The starting design was an antibody Fv, its VH and VL chains set against an Arm DNA-binding domain-containing protein from Gammaproteobacteria.

Starting design: VH: EVQLVESGGGLVQPGGSLRLSCAASGFTISDSDMNWVRQAPGKGLEWVGEIYSKSYGSTTHYAESVKGRFTISRDDSKNSLYLQMNSLKTEDTAVYYCARILTLDDYLSGRGGKVDPWGQGTTVTVSS VL: DIVMTQTPLSLSVTPGQPASISCKSSQSLDPDDGVILLNWVLQKPGQSPQRLIYEFSKRDSGVPDRFSGSGSGTDFTLKISRVEAEDVGVYYCMQQVDGVTFGQGTKLEIK

Target: MAIKKKITNTSIKQLTIEDGRLNDTEISGFHARISPKGAIKYYFYYRLNGKQRNYLIGSVDSMTPAQARDLAKEKAGLVASGVDVQTQRAEERKAEGRR

Modelled complex:
Amino acid sequence: MAIKKKITNTSIKQLTIEDGRLNDTEISGFHARISPKGAIKYYFYYRLNGKQRNYLIGSVDSMTPAQARDLAKEKAGLVASGVDVQTQRAEERKAEGRR
Amino acid sequence: EVQLVESGGGLVQPGGSLRLSCAASGFTISDSDMNWVRQAPGKGLEWVGEIYSKSYGSTTHYAESVKGRFTISRDDSKNSLYLQMNSLKTEDTAVYYCARILTLDDYLSGRGGKVDPWGQGTTVTVSS
Amino acid sequence: DIVMTQTPLSLSVTPGQPASISCKSSQSLDPDDGVILLNWVLQKPGQSPQRLIYEFSKRDSGVPDRFSGSGSGTDFTLKISRVEAEDVGVYYCMQQVDGVTFGQGTKLEIK
């Protein structure tokens, strides 16, 4: 079974490779995954226009659970208004690379 | 045990309509995304469309080849999936399967290794 | 739409010999999170389709380990290390990144 707890410093520290994934209880689709090498990253899973996306928010090495949750809330709001945030990020990166 | 049984296929003229049914047992159909897949005689598999689980709003999505002509619905009280086919064309002739196809969230949650059998299919023939 | 292209469309293999089936997608299937939504499906003669491989390389329960999947980006491969008579049928690759689309199928026969 997938673990469902509020994502905090404590629950992140308790996440094991055997657990694999930690689902946040506050933001639907917000979760953390642990790799076979022990790296933990934050994601926002969403569905939009018949597509499924697992949006990478960031690494536990670069942001706190609170920061990751705030970003997940922001992306959730954009998705609720019809913005495909994964496609938007890809388009922004292309525009920056052309500069 | 999970079982899916399609019915309602038959012979119909071009421009006609037909309604397919898929009876599900062994699971609650509204808890899952459900799909229709077809196979024309001697041809490969073609996705027709899907209906999302109730928790994702039961929204429907279709292949371009059937959009506007086919409608997927679900009756939770009968644990059944439906495909309403209108404005049928000869190229719609196929065996139609219903299937529970796992989602990205299933894979992310480690549930990807549990795959249900497809139904046996129901045959639709569109011919003059 | 993501187009899936299989090669070859037909294989005739002597029992005990290896087989390899290629599947190319019109767009990369590599997501940020490393979950590649590429499946392999087998339809045996007279039967409904059944999945063999999910997430490009993971075998479903009961699938023999002589079946293996690999690949990345747009290029994916299903290999059978030693073909057996029970392996006959049509093999399809299937993507789930944007809707669902299947390859054309590869018919595997025994010489």

All structures and effects on binding described here came from computational prediction, not from measurement. Numbering runs sequentially along each chain, without an antibody scheme; binder residues carry VH or VL, and all others belong to the target.

The Fv sat mainly on the target's strands, a surface rich in arginine and lysine. In CDR-H3, VH L104 lay against Y45, Q52, R53 and N54, while VH D105, VH L108 and VH S109 gathered around R21. Target R47 formed a salt bridge with VH D33 and rested against VH Y52 and VH Y56. From the other chain, VL D32 paired with R89 and VL D98 touched K51.

The first mutant, VH D105L, replaced the aspartate that bridged to R21 and leaned on Y45. The predicted consequence was weakened binding relative to the parent, meaning the best design so far. Leucine kept the Y45 contact but could not pair with R21, and several neighboring contacts lapsed. It probably gave up a charge pair for too little in return, and the edit was dropped.

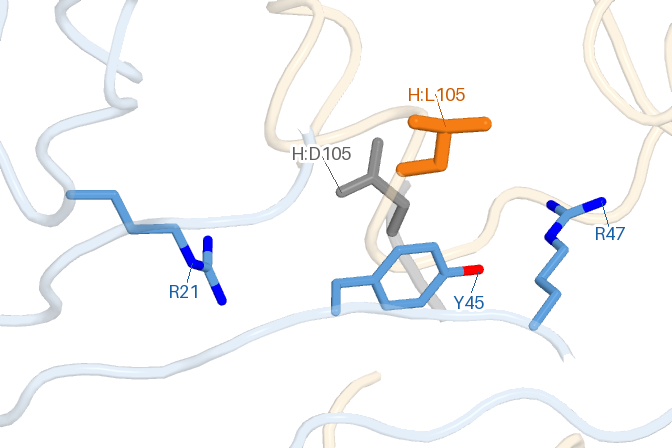
VH D105L with target R21, Y45 and R47, the old side chain in gray, the new one in orange and target residues in blue. The close-ups each come from a single predicted structure, whose polar contacts are dashed; a bond that most other predictions lack is treated as absent in the text.

VL V97E changed a CDR-L3 valine that only brushed Q52 and R53. This mutant was predicted to bind on par with the parent and was not kept. The pose shifted, and VL E97 made backbone hydrogen bonds with Q52 and R53, while VH L104 lost its hold on Q52. Gains and losses apparently cancelled.

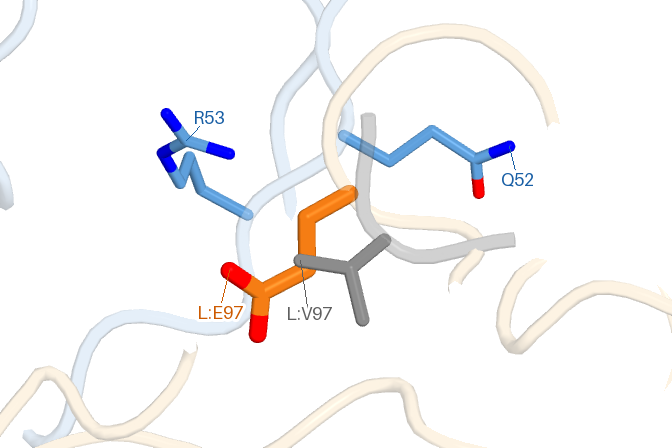
VL V97E with target Q52 and R53.

VH L108K put a charge in place of the leucine lying against R21, R33 and N54. The model suggested that recognition of the target was essentially unaffected, so the parent stayed. Lysine only grazed R21, N23 and nearby residues. New contacts from VH T103 to R47 and Q52 may have offset the lost packing.

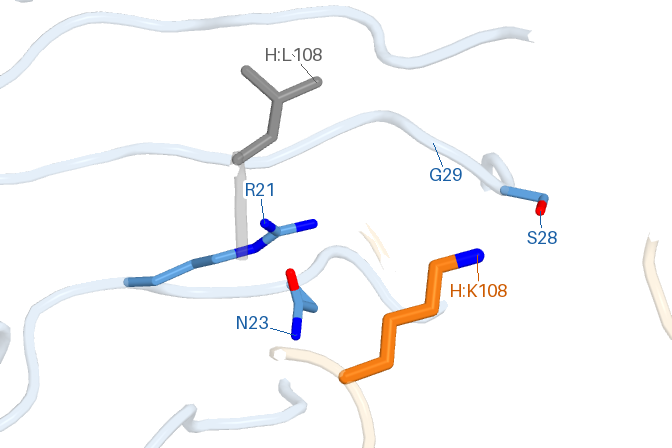
VH L108K with target R21, N23, S28 and G29, the old binder overlaid on the new pose.

VH S109Q lengthened the side chain that hydrogen-bonded to R21. In terms of predicted binding, it was neither a gain nor a loss, and serine remained. Glutamine bonded to K4 instead, and VH T103 took over contact with Q52 from VH L104. The loop seemed to have exchanged one workable arrangement for another.

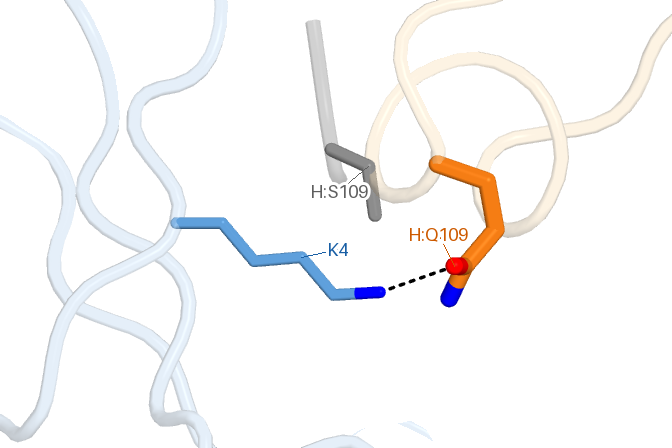
VH S109Q with target K4, the old binder overlaid on the new pose.

VH L108V shortened the leucine that met R21, R33 and N54. The computed consequence was weaker binding, and the edit was discarded. Valine made only glancing contact with R21 and N23. Since the long, charged lysine had been tolerated, reach probably mattered more here than hydrophobicity alone.

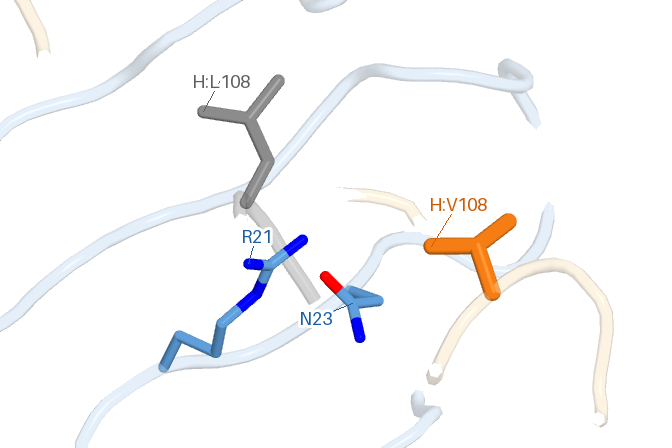
VH L108V with target R21 and N23, the old binder overlaid on the new pose.

The next mutant combined VH E50R and VH Y56G in CDR-H2, where the glutamate had skimmed target G50 and the tyrosine had covered Y45 and R47. It was predicted to bind far more loosely than the parent, and neither edit was kept. VH R50 hydrogen-bonded to the backbone of target G50, but VH G56 scarcely reached R47. Losing the ring could have been costly, as could reversing a charge beside a basic surface; the two effects could not be separated.

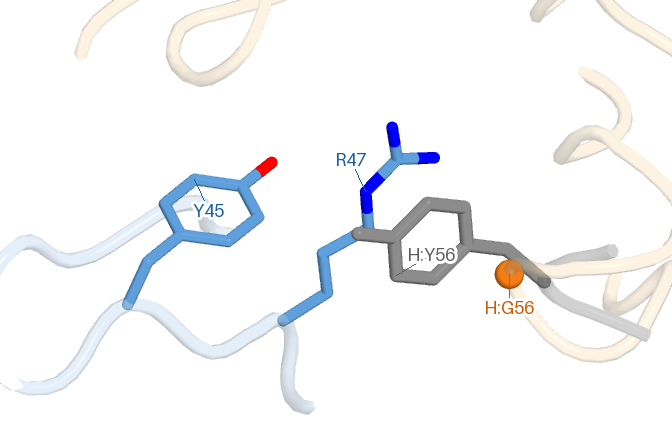
VH Y56G with target Y45 and R47.

VH D105W came together with VL Q96K. The aspartate had engaged R21 and Y45, whereas the CDR-L3 glutamine had no consistent target contact. The model suggested that the pair enhanced recognition, and this mutant became the parent. Tryptophan spread across N23, G29, H31 and Y45, VL K96 made a backbone hydrogen bond with Q52, and VH S109 gained bonds to A2 and N23. A broad ring plausibly repaid the lost salt bridge where leucine had not, though this mutant alone could not assign credit to either edit.

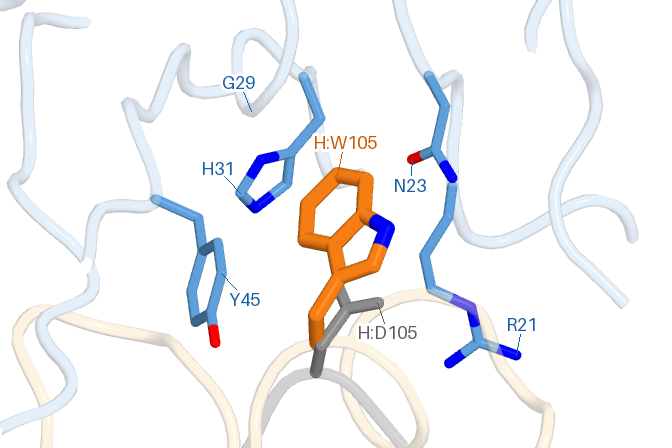
VH D105W with target R21, N23, G29, H31 and Y45.

VH Y56F removed the hydroxyl from the ring resting on Y45 and R47. For modelled binding, this was neither an advance nor a setback, and tyrosine stayed. Phenylalanine held the same contacts, suggesting that the hydroxyl contributed little. Elsewhere, the parent's salt bridge from VL D33 to K41 lapsed without evident cost.

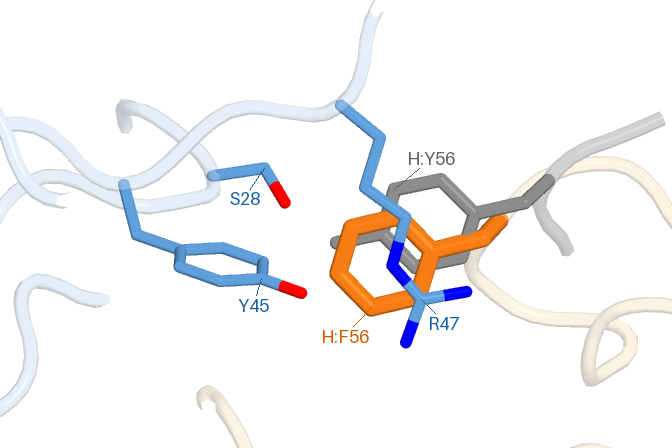
VH Y56F with target S28, Y45 and R47.

VH G110R placed a long, charged side chain on a CDR-H3 glycine that lightly touched M1 and R21. The predicted consequence was greatly weakened binding, and the edit was rejected. Arginine found only faint contacts with I17, E18 and G20. Meanwhile VL D33 traded K41 for N54, and VL V97 lost a backbone bond to Q52. The added bulk or charge, or the loss of glycine's backbone freedom, may have disturbed how the Fv sat.

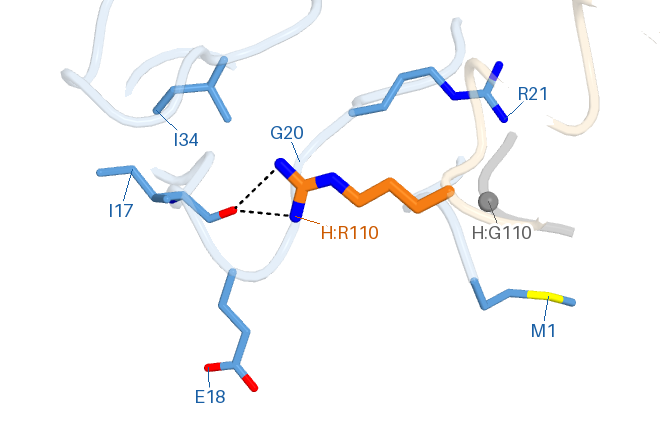
VH G110R with target M1, I17, E18, G20, R21 and I34.

VH S109W replaced a serine that now bonded to N23 and, backbone to backbone, to A2. The mutant was expected to bind more loosely than the parent and was set aside. Tryptophan lay against A2, R21 and N23 without those bonds, while VH W105 lost G29 and VH L108 lost its packing against R33. Glutamine had been tolerated earlier, so the bulky ring probably crowded a site better suited to a slimmer, polar residue.

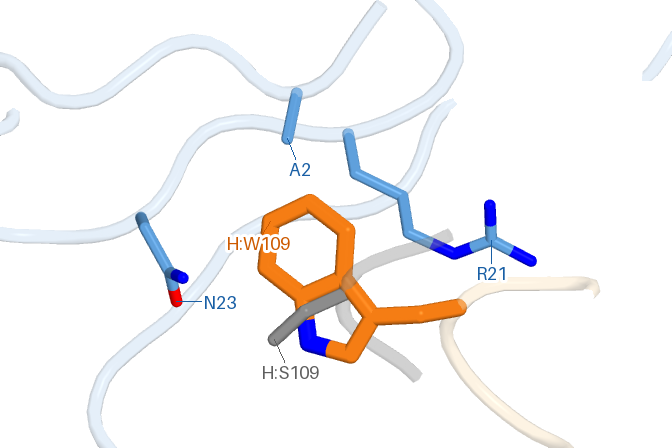
VH S109W with target A2, R21 and N23.

VH T103S took a methyl group from a CDR-H3 threonine in marginal contact with Y45, R47 and Q52. The model suggested improved recognition, and the edit was carried forward. Serine hydrogen-bonded to R47, with no other contacts changing. Without the methyl, the hydroxyl may have turned more easily toward the arginine.

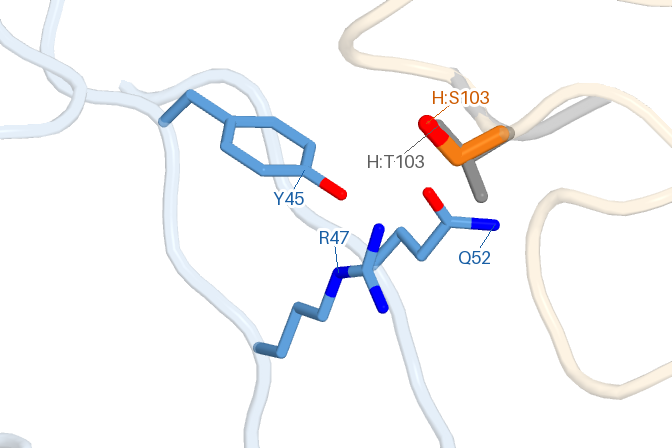
VH T103S with target Y45, R47 and Q52.

VL V97W enlarged a valine whose backbone bonded to that of Q52. In terms of predicted binding, it was an improvement, and it gave the next parent. Tryptophan kept the same bond, and the gains appeared in CDR-L1, where VL D32 added hydrogen bonds to Y43 and Q86 and contact with L56. The benefit may therefore have been indirect, since the ring's own contacts did not explain it.

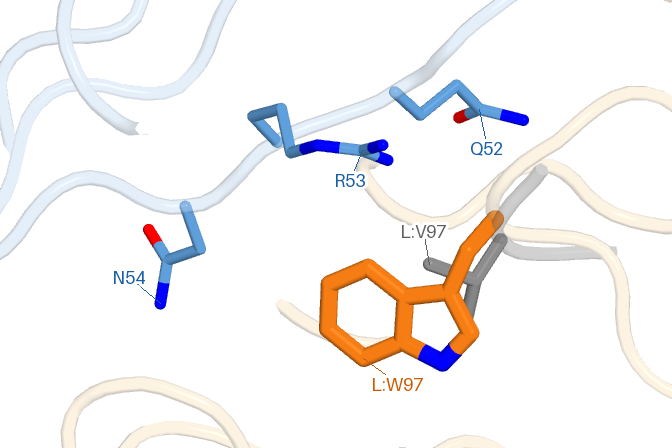
VL V97W with target Q52, R53 and N54.

VL D33I removed the CDR-L1 carboxylate paired with K41. The modelled consequence was weakened binding, so aspartate was retained. Isoleucine met N54 through packing and a backbone hydrogen bond, but the K41 bridge was gone. VL D32 also lost Q86 and R89, and VH S109 lost N23. A nonpolar residue seemed a poor trade for this loop's charge pairing.

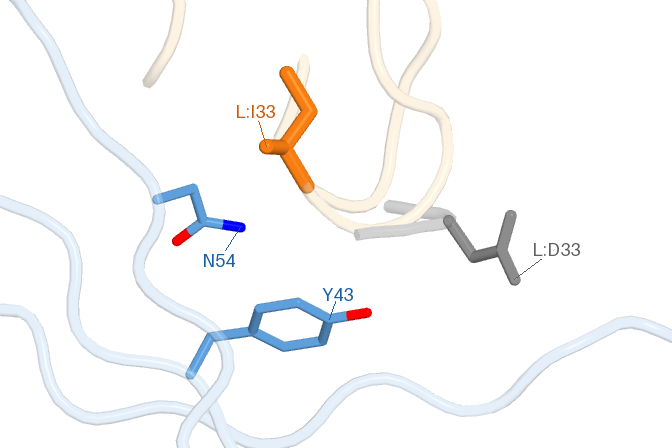
VL D33I with target Y43 and N54, the old binder overlaid on the new pose.

VH Y56F was then tried on the updated parent, whose tyrosine still lay against Y45 and R47. The mutant was predicted to bind about as well as the parent and was not adopted. Phenylalanine preserved the packing, again implying that the ring did the work. The bond from VH S103 to R47 reappeared here, having faded in the parent, so it was evidently an intermittent contact.

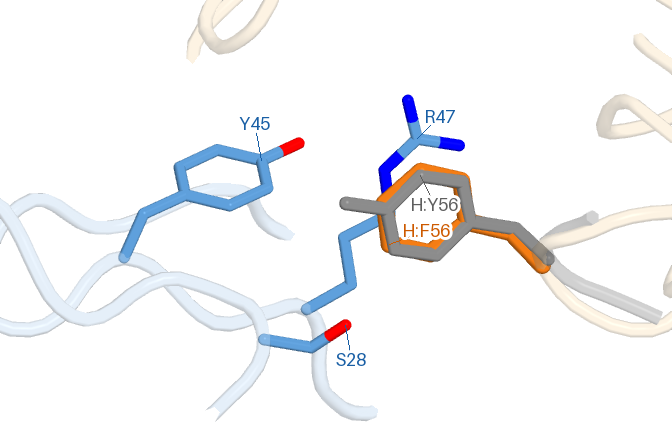
VH Y56F on the updated parent, with target S28, Y45 and R47.

VH G110A added just a methyl to the glycine near M1 and R21. The model suggested that this hindered recognition, and glycine stayed. Alanine settled against M1 and the VH S103 bond to R47 appeared, but VH L108 lost a backbone hydrogen bond with R33. With both alanine and arginine disfavored, the loop probably depended on glycine's small size or flexibility.

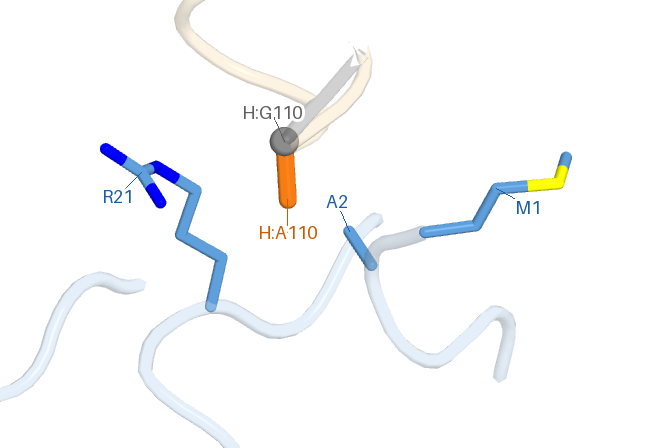
VH G110A with target M1, A2 and R21.

VH Y52E exchanged the CDR-H2 tyrosine resting against R47 for an acid. In computed binding, it was neither a gain nor a loss, and the parent stood. Glutamate maintained the contact and added a salt bridge to R47. That arginine already had VH D33 as a partner, so another charge may only have made up for the missing ring.

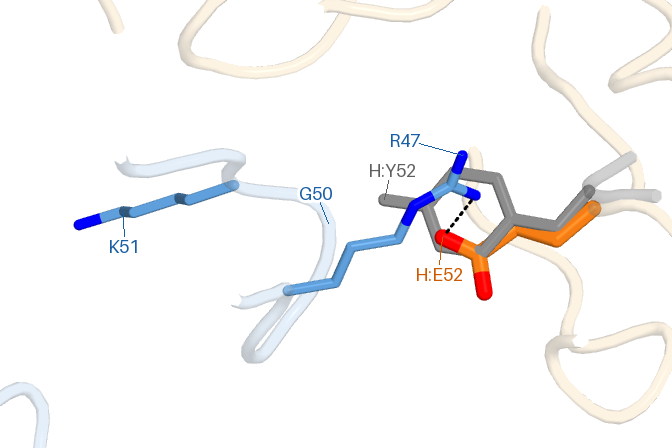
VH Y52E with target R47, G50 and K51.

VH W105H put a smaller ring in place of the tryptophan spanning N23, G29, H31 and Y45. The predicted consequence was weaker binding, and the edit was dropped. Histidine retained only Y45. Although VH S103 bonded to R47, VH L108 lost its bond to R33 and VH S109 its bonds to A2 and N23. Histidine was probably too small to cover the patch and support the neighboring loop.

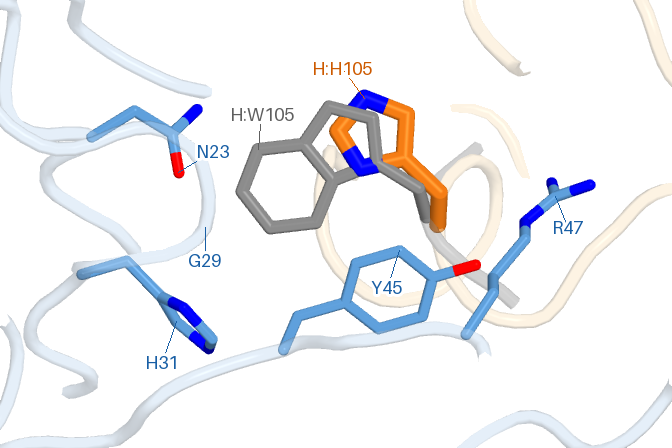
VH W105H with target N23, G29, H31, Y45 and R47.

VH W105D restored the original aspartate where tryptophan covered that same patch. The mutant was predicted to bind more loosely than the parent and was not kept. Aspartate touched Y45 without recovering its bridge to R21. VH S103 again bonded to R47, but hydrogen bonds to R33, N23 and Y43 disappeared elsewhere. Because VL K96 remained, this comparison supported a contribution from the tryptophan itself, while leaving that of the lysine unknown.

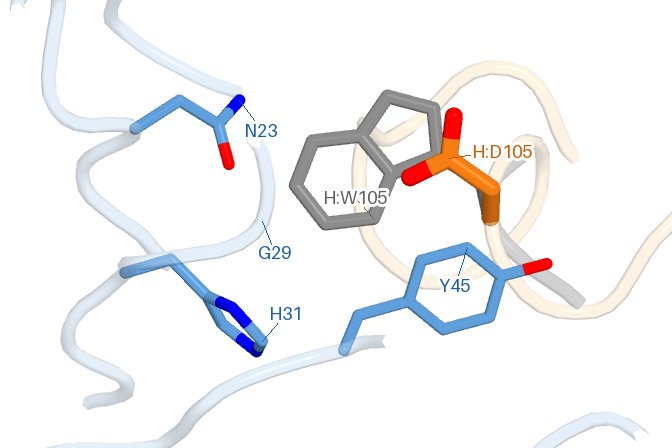
VH W105D with target N23, G29, H31 and Y45.

The best design overall carried VH T103S, VH D105W, VL Q96K and VL V97W. It was predicted to bind far better than the starting design, and its interface was modelled with confidence.

Final design: VH: EVQLVESGGGLVQPGGSLRLSCAASGFTISDSDMNWVRQAPGKGLEWVGEIYSKSYGSTTHYAESVKGRFTISRDDSKNSLYLQMNSLKTEDTAVYYCARILSLWDYLSGRGGKVDPWGQGTTVTVSS VL: DIVMTQTPLSLSVTPGQPASISCKSSQSLDPDDGVILLNWVLQKPGQSPQRLIYEFSKRDSGVPDRFSGSGSGTDFTLKISRVEAEDVGVYYCMQKWDGVTFGQGTKLEIK

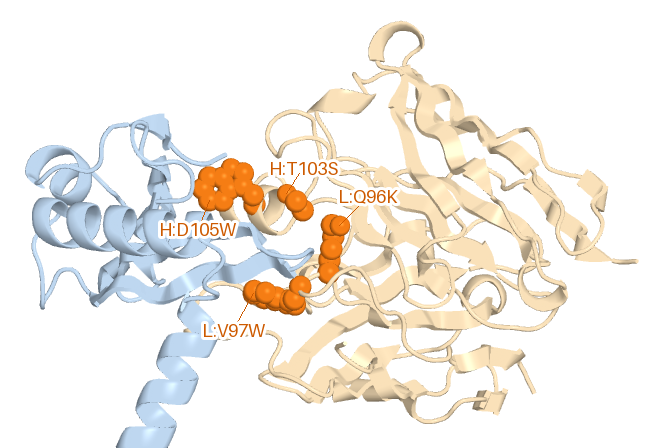
The whole final complex, with the target in pale blue, the binder in pale orange and side chains that differ from the start as orange spheres.

Taken together, the predictions favored a binder whose CDR-H3 covered the strands around Y45 with large nonpolar side chains: tryptophan at VH 105, a long residue such as leucine at VH 108, and the leucine at VH 104, which was never varied. Around them they favored small residues, namely serine at VH 103, a slim polar residue at VH 109 and glycine at VH 110. Near R47, which stayed paired with VH D33, either tyrosine or phenylalanine served at VH 56, and either tyrosine or glutamate at VH 52. On VL, they favored tryptophan at position 97, within a loop whose backbone bonded to the target around Q52, and an acidic CDR-L1, with VL D32 facing R89 and VL D33 facing K41.

The changes to avoid, by the same predictions, were a smaller residue at VH 105, a shorter one at VH 108, a bulky ring at VH 109, a side chain at VH 110, a nonpolar replacement for VL D33, and arginine at VH 50 combined with loss of the VH 56 ring. Even on this basic surface, adding acids brought no predicted gain; the favored design combined existing charge pairs with broad packing and an intact network of backbone hydrogen bonds.